# Substitutions in a minibinder against a Psychrobacillus NUDIX protein

This site on a NUDIX domain-containing protein from Psychrobacillus poses a mixed chemical problem. Its strands carry aliphatic and aromatic side chains close to charged ones, so a binder has to cover greasy surface without leaving polar groups buried and unpaired.

The target sequence: MIKRNSAKAIIIDDKRILVIKLHENNEIYYILPGGGQETGEILHEALKRECREEAGAEIIIGDIIFVREYIGKNHELAGRHGDYHQTEFMFLCKVEPLNFAKSTLPDRGQIGLEWIPISS

The starting minibinder, 72 residues long: MEIKINDDITLEIEIDDKDVTVESNEDVDVTATLILGLLSIDVDGGETYIVFLTDDSSLYLMNGDNKLKKIK

Predicted complex (target, then binder):
Amino acid sequence: MIKRNSAKAIIIDDKRILVIKLHENNEIYYILPGGGQETGEILHEALKRECREEAGAEIIIGDIIFVREYIGKNHELAGRHGDYHQTEFMFLCKVEPLNFAKSTLPDRGQIGLEWIPISS
Amino acid sequence: MEIKINDDITLEIEIDDKDVTVESNEDVDVTATLILGLLSIDVDGGETYIVFLTDDSSLYLMNGDNKLKKIK
Repeated sequence: MIKRNSAKAIIIDDKRILVIKLHENNEIYYILPGGGQETGEILHEALKRECREEAGAEIIIGDIIFVREYIGKNHELAGRHGDYHQTEFMFLCKVEPLNFAKSTLPDRGQIGLEWIPISS
Repeated sequence: MEIKINDDITLEIEIDDKDVTVESNEDVDVTATLILGLLSIDVDGGETYIVFLTDDSSLYLMNGDNKLKKIK
């Protein structure tokens, strides 16, 4: 069992949330930008690095608004995350500038970025 | 609205402006927090879920596997 921290960005602009769209194993799903904290990184550093890698985005990090835990063995992704006990810190963020310079490093199965409207 | 978060637990959620009430079909403690249209649901003895509605009344749920999926 590997205990790790991760940071996720909740990026809301004009009542839309930025998500990463994936197509994997004939399934379409989304994830928030972000990922695991590496040794020697503080959470803000990990989140900035992941957003650059996944979305080509420079972010301004605000407050933590949610904290989640999960244990990979309890979920359908157990084959890939089965060894993880993860604490996930979810930060409210802004992207600046809104025009994304494309980094070329999508995750496996990533097919794009999408803004999903949130009901007013 | 009604959300089935696993095989055993179904939540009845009502949002009236800023007021959120959550009831479970099981005897578990449930806490919900609404921030910027995102509903965070903590189930005592379980995991945290994120839920939101879209403008076209689609419902999205993120469970413990970090996948955000349209469920309605």

Every structure and outcome here is predicted by computation, and none is measured. Each mutant is built on and compared with the reference, meaning the best design so far. Substitutions always refer to the binder.

1. Y60D replaces a strand tyrosine that rests against the target's Tyr30 and Ile116. The mutant ranks far lower than the starting design, which stays the reference. No reliable pose emerges, but trading an aromatic ring for a short carboxylate probably removes packing and puts a charge in nonpolar surroundings.

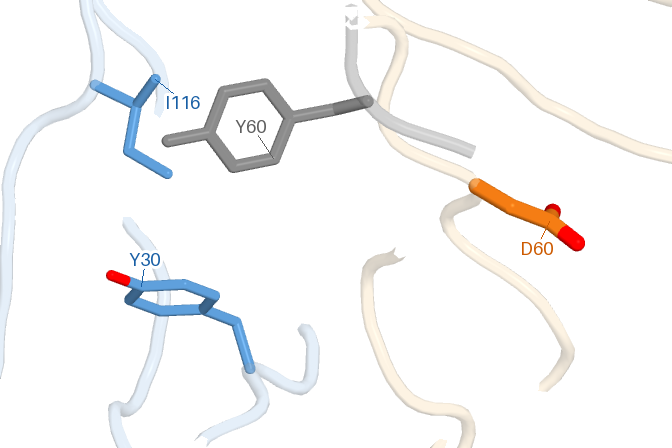
Y60D overlaid on the reference pose near target Tyr30 and Ile116, with the old side chain gray, the new one orange and target residues blue. Throughout, dashed lines are the polar contacts of just the one model drawn; some don't hold up in repeat predictions, and the text doesn't count them.

2. L68I alters a leucine that pairs its backbone with target Tyr30 and also packs against that residue. This mutant ranks far higher and becomes the reference. Binder Ile68 keeps the hydrogen bond and now touches target Tyr30, Ile31 and Leu32. Elsewhere, binder Asp55 gains a backbone hydrogen bond to target Pro117, and binder Phe52 shifts from target Ile116 to Leu32. A beta-branched side chain suits a strand, and it may steady the pairing while fitting the adjacent surface better.

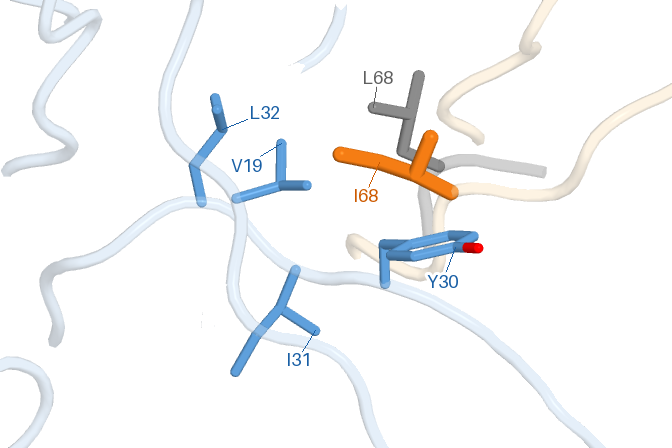
L68I with target Val19, Tyr30, Ile31 and Leu32.

3. G37I adds a side chain to a loop glycine that only grazes target Ser119. It ranks far lower than the L68I reference. The isoleucine reaches target Ile118, but binder Leu36 loses target Ile12 and binder Leu38 loses target Ile17. A bulky, branched residue may distort the loop and unseat its neighbours.

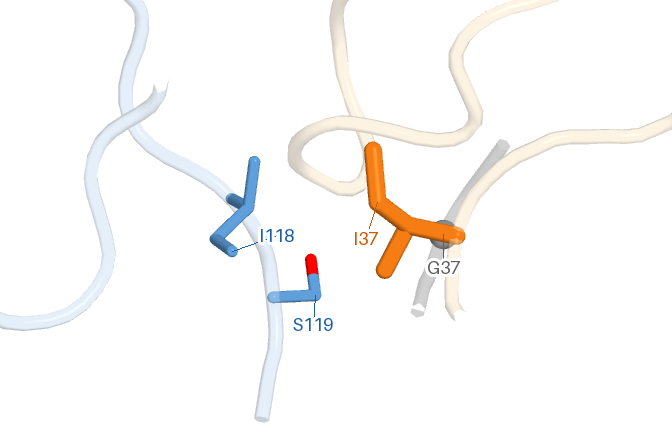
G37I beside target Ile118 and Ser119.

4. F52M/N66K/I68V/K69Q changes residues on two strands. In the reference, binder Phe52 touches target Ile17 and Leu32, and binder Asn66 hydrogen-bonds to target Arg68 and Glu88. Binder Ile68 lies along target Tyr30 to Leu32, while binder Lys69 meets target Tyr29 and forms a salt bridge with Glu27. The combination ranks far lower and cannot be placed with confidence. Reduced packing, a lost salt bridge or a lysine near target Arg68 could each contribute.

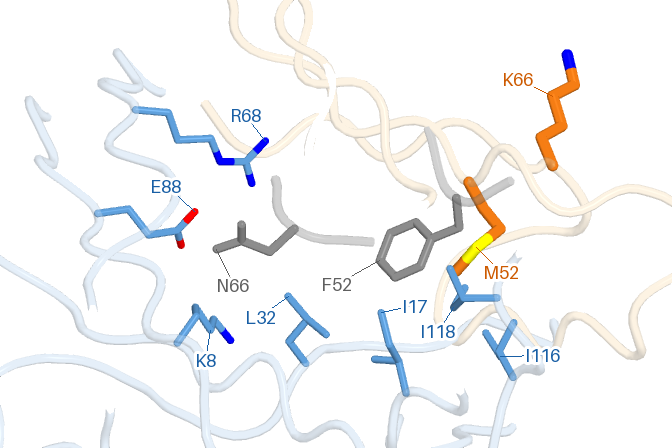
F52M and N66K superimposed on the reference pose, with target Ile17, Leu32, Arg68 and Glu88.

5. L36Y/F52I/D55N/G64A alters binder Phe52, on target Ile17 and Leu32, along with three loop residues. Binder Leu36 contacts target Ile12 and Leu92, binder Asp55 pairs with the backbone of target Pro117, and binder Gly64 skims target Arg68 and Tyr70. The mutant ranks about level, so the reference stays. The loop residues keep their contacts, and the new isoleucine touches target Ile116 instead. These positions appear to have some latitude, although opposing effects could be cancelling.

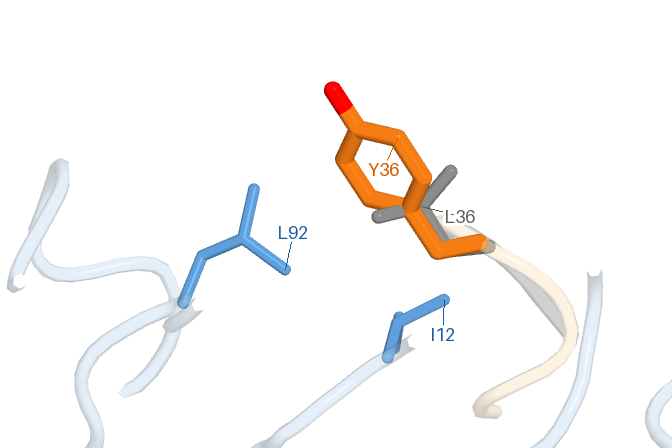
L36Y with target Ile12 and Leu92.

6. S40D/L53F/M62Y/I68V spans four strands. Binder Ser40 sits on target Phe66, and binder Leu53 pairs with the backbone of target Ser119. Binder Met62 contacts target Leu32, Arg68 and Met90, and binder Ile68 covers target Tyr30 to Leu32. The result ranks far lower, with no dependable pose. A carboxylate against a phenyl ring, or a rigid tyrosine replacing flexible methionine, may be costly. I68V also appears in mutant 4, but neither mutant isolates it.

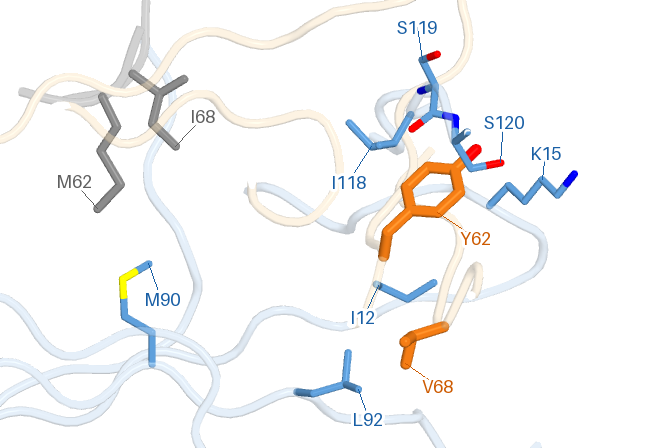
M62Y and I68V laid over the reference pose, with target residues including Ile12, Met90, Leu92 and Ile118.

7. Y49I/D65T/I68E/K69P includes two marginal contacts, binder Tyr49 near target Arg68 and binder Asp65 near target Tyr70 and Asn74. It also replaces binder Ile68, paired with target Tyr30, and binder Lys69, bridged to target Glu27. This mutant ranks far lower, and its placement is uncertain. Glutamate would put a charge on a hydrophobic patch, and proline could break the strand while removing the salt bridge, though their effects cannot be separated.

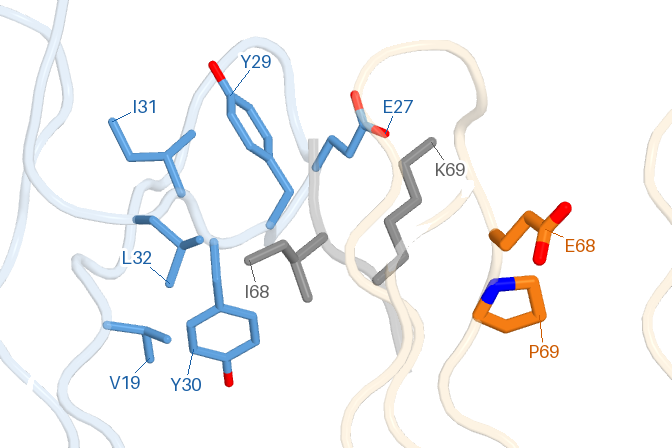
I68E and K69P on the reference pose, near target Glu27, Tyr29, Tyr30, Ile31 and Leu32.

8. Y49E/I50M/N63W/N66T centres on target Arg68, which binder Tyr49 brushes and binder Asn63 and Asn66 hold by hydrogen bonds. Binder Asn66 also bonds to target Glu88, and binder Ile50 touches target Met90. Together the substitutions rank far lower. Without a trustworthy complex to inspect, disruption of the polar network around the arginine is only a plausible guess.

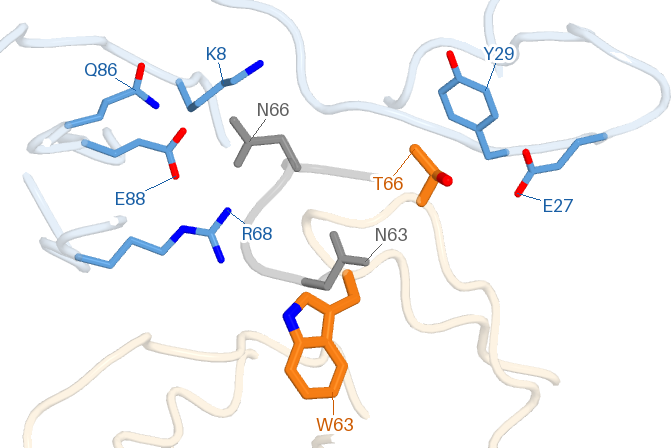
N66T and N63W overlaid on the reference pose, with target Lys8, Arg68, Gln86 and Glu88.

9. G37S returns to the loop glycine at the edge of target Ser119. The ranking is essentially unchanged, and the reference keeps its glycine. Serine touches target Ile118 and hydrogen-bonds to Ser119, while binder Leu36 loses target Ile12. The loop seems to accommodate a small side chain more easily than isoleucine, but the added hydrogen bonds bring no net gain.

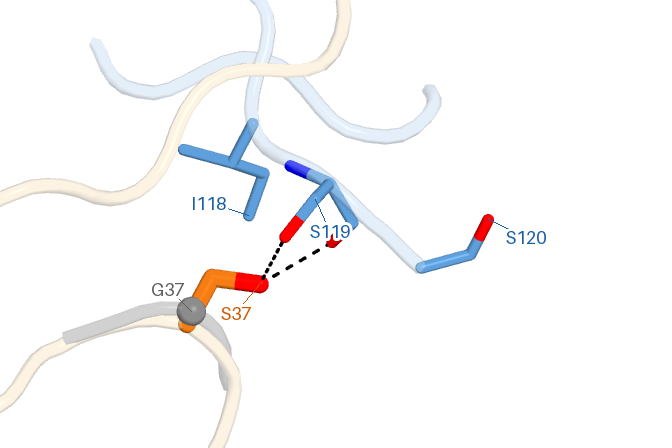
G37S beside target Ile118, Ser119 and Ser120.

10. T54I replaces a strand threonine in only glancing contact with target Ile116 through Ser119. The mutant ranks far lower. Isoleucine packs against target Pro117 and Ile118, but binder Asp55 loses both its packing and its backbone hydrogen bond with that proline, and binder Ile35 leaves target Ile65. The added bulk probably pushes the paired backbones apart.

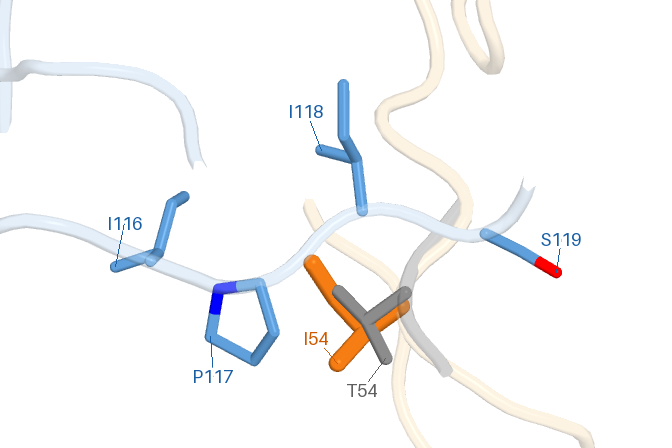
T54I with target Ile116, Pro117, Ile118 and Ser119.

11. N63V changes an asparagine whose backbone hydrogen-bonds to target Arg68. Valine ranks lower. The bond survives, and the only contact lost is between binder Lys69 and target Tyr29, so the contacts do not readily explain the result.

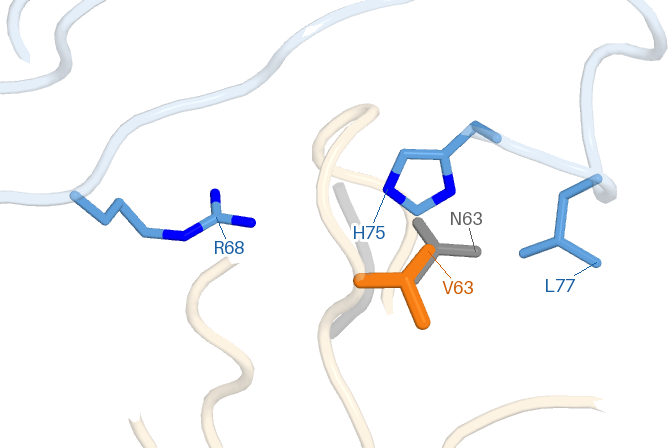
N63V near target Arg68, His75 and Leu77.

12. L38F enlarges a leucine nestled among target Ile10, Ile17 and Phe66. It ranks lower than the reference. The ring additionally reaches target Ile12 and Ile118, yet binder Ile35 and Leu36 lose target Ile65 and Ile12, respectively, and binder Asp55 loses its backbone bond to target Pro117. Phenylalanine appears to make room for itself at the expense of other contacts.

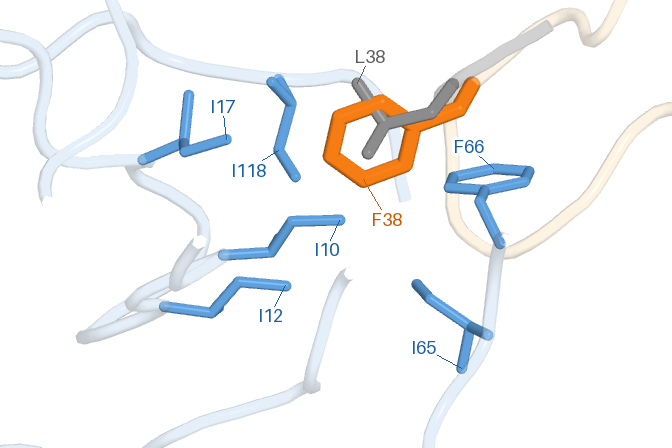
L38F among target Ile10, Ile12, Ile17, Ile65, Phe66 and Ile118.

13. F52R substitutes the phenylalanine lying against target Ile17 and Leu32. The mutant ranks far lower and finds no convincing pose. Since isoleucine is tolerated here in mutant 5, the likelier problem is a charged group among aliphatic side chains, rather than loss of the ring.

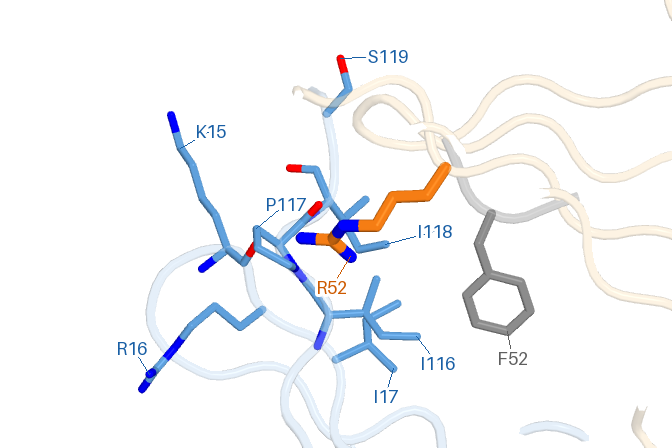
F52R superimposed on the reference pose, with target Lys15, Arg16, Ile17, Ile116 and Ile118.

14. V30I/F52I/D65E/N66G combines strand and loop changes. Binder Val30 has no steady target contact, binder Phe52 touches target Ile17 and Leu32, binder Asp65 grazes target Tyr70 and Asn74, and binder Asn66 hydrogen-bonds to target Arg68 and Glu88. The mutant ranks higher, and all four substitutions join L68I in the new reference. Binder Glu65 now lies against target Tyr70 and Leu77, while binder Ile30, Ile52 and Gly66 make little or no contact. The asparagine's bonds are gone, but binder Gly64 gains a backbone bond to target Arg68. A longer side chain next to a flexible glycine may let the turn settle differently, though no single substitution can be credited.

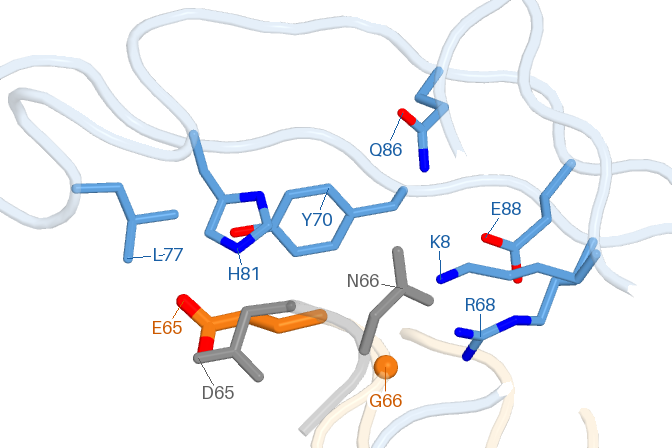
N66G and D65E with target Arg68, Tyr70, Leu77, His81 and Glu88.

15. K69R exchanges the lysine that touches target Tyr29 and forms a salt bridge with target Glu27. It ranks about the same as the new reference and is not carried forward. Arginine keeps the salt bridge but loses the packing, and binder Lys67 gains a bridge to target Glu76. Either positive side chain seems to serve.

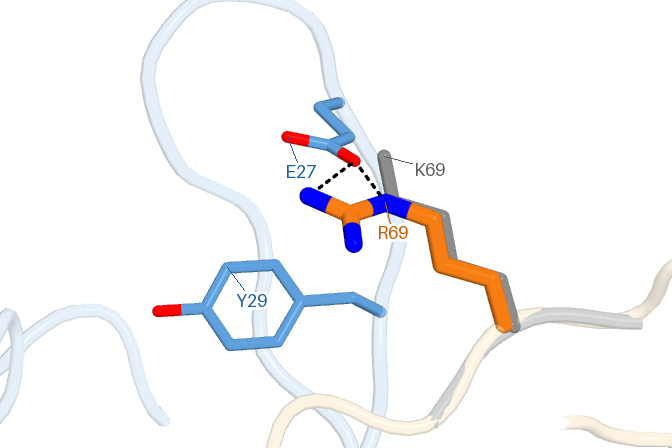
K69R beside target Glu27 and Tyr29.

16. L38I/Y60L/N63V/E65D alters binder Leu38, on target Ile10, Ile17 and Phe66, and binder Tyr60, on target Ile116. It also changes binder Asn63, bonded through its backbone to target Arg68, and binder Glu65, on target Tyr70 and Leu77. This set ranks far lower. Binder Leu60 still reaches target Ile116, but the other new residues give up target Ile17, the Arg68 bond and Leu77, respectively. Several small losses may add up, and N63V already ranks lower alone on the earlier reference.

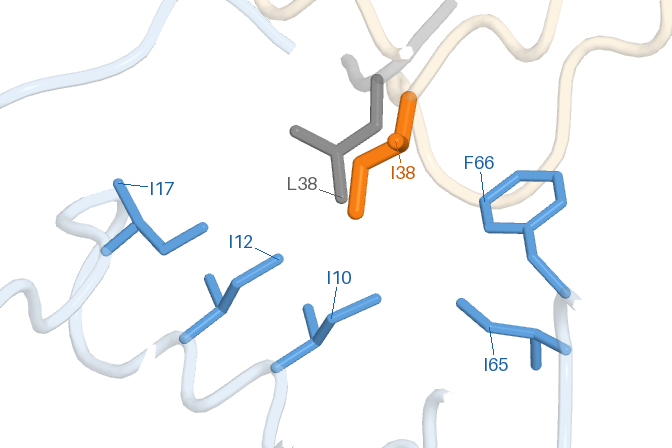
L38I among target Ile10, Ile12, Ile17, Ile65 and Phe66.

17. E26K reverses the charge of a loop residue with no persistent target contact. The ranking hardly moves, and the reference stands. Lysine makes no steady contact either, as expected for a position away from the interface.

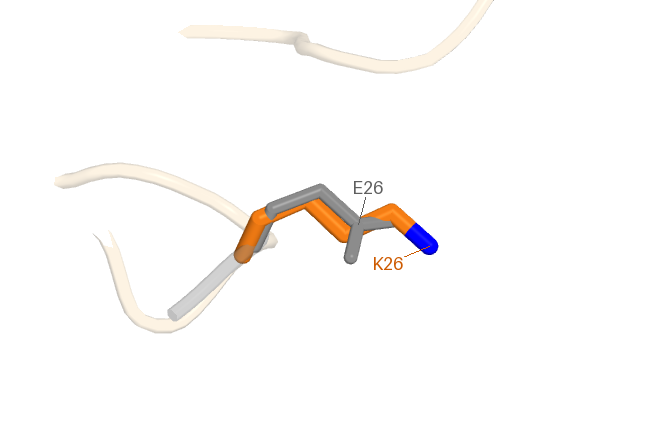
E26K, with no target residue close enough to be drawn.

The best design is mutant 14, which carries V30I/F52I/D65E/N66G/L68I relative to the start. It ranks far higher than the starting design, and its interface is predicted with confidence.

Its sequence: MEIKINDDITLEIEIDDKDVTVESNEDVDITATLILGLLSIDVDGGETYIVILTDDSSLYLMNGEGKIKKIK

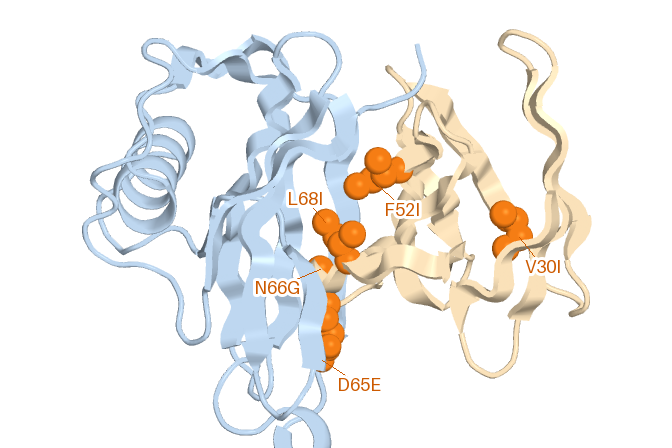
The whole final complex, with the target pale blue, the binder pale orange and side chains that differ from the start as orange spheres.

The predictions favor a binder that pairs its backbone with two stretches of the target: binder Ile68 with target Tyr30, and binder Leu53 and Asp55 with target Ser119 and Pro117. Isoleucine at binder position 68 is the clearest single gain. Alongside this pairing, they favor nonpolar side chains of fitting size. Binder Ile35, Leu36, Leu38, Ile50 and Met62 cover the target surface around Ile10, Ile12, Phe66 and Met90, and binder Tyr60 meets target Ile116. Binder position 52 accepts phenylalanine or isoleucine.

At the polar rim, the favored arrangement has lysine or arginine at binder position 69 facing target Glu27, and binder backbone groups hydrogen-bonded to target Arg68. It retains binder Asn63 and includes binder Glu65 and Gly66, the last two supported only as part of a combination. The predictions argue against aspartate at binder position 60 or arginine at 52, where charge meets hydrophobic surface, and against large or branched replacements at binder positions 37, 38 and 54, where new packing comes with the loss of existing contacts.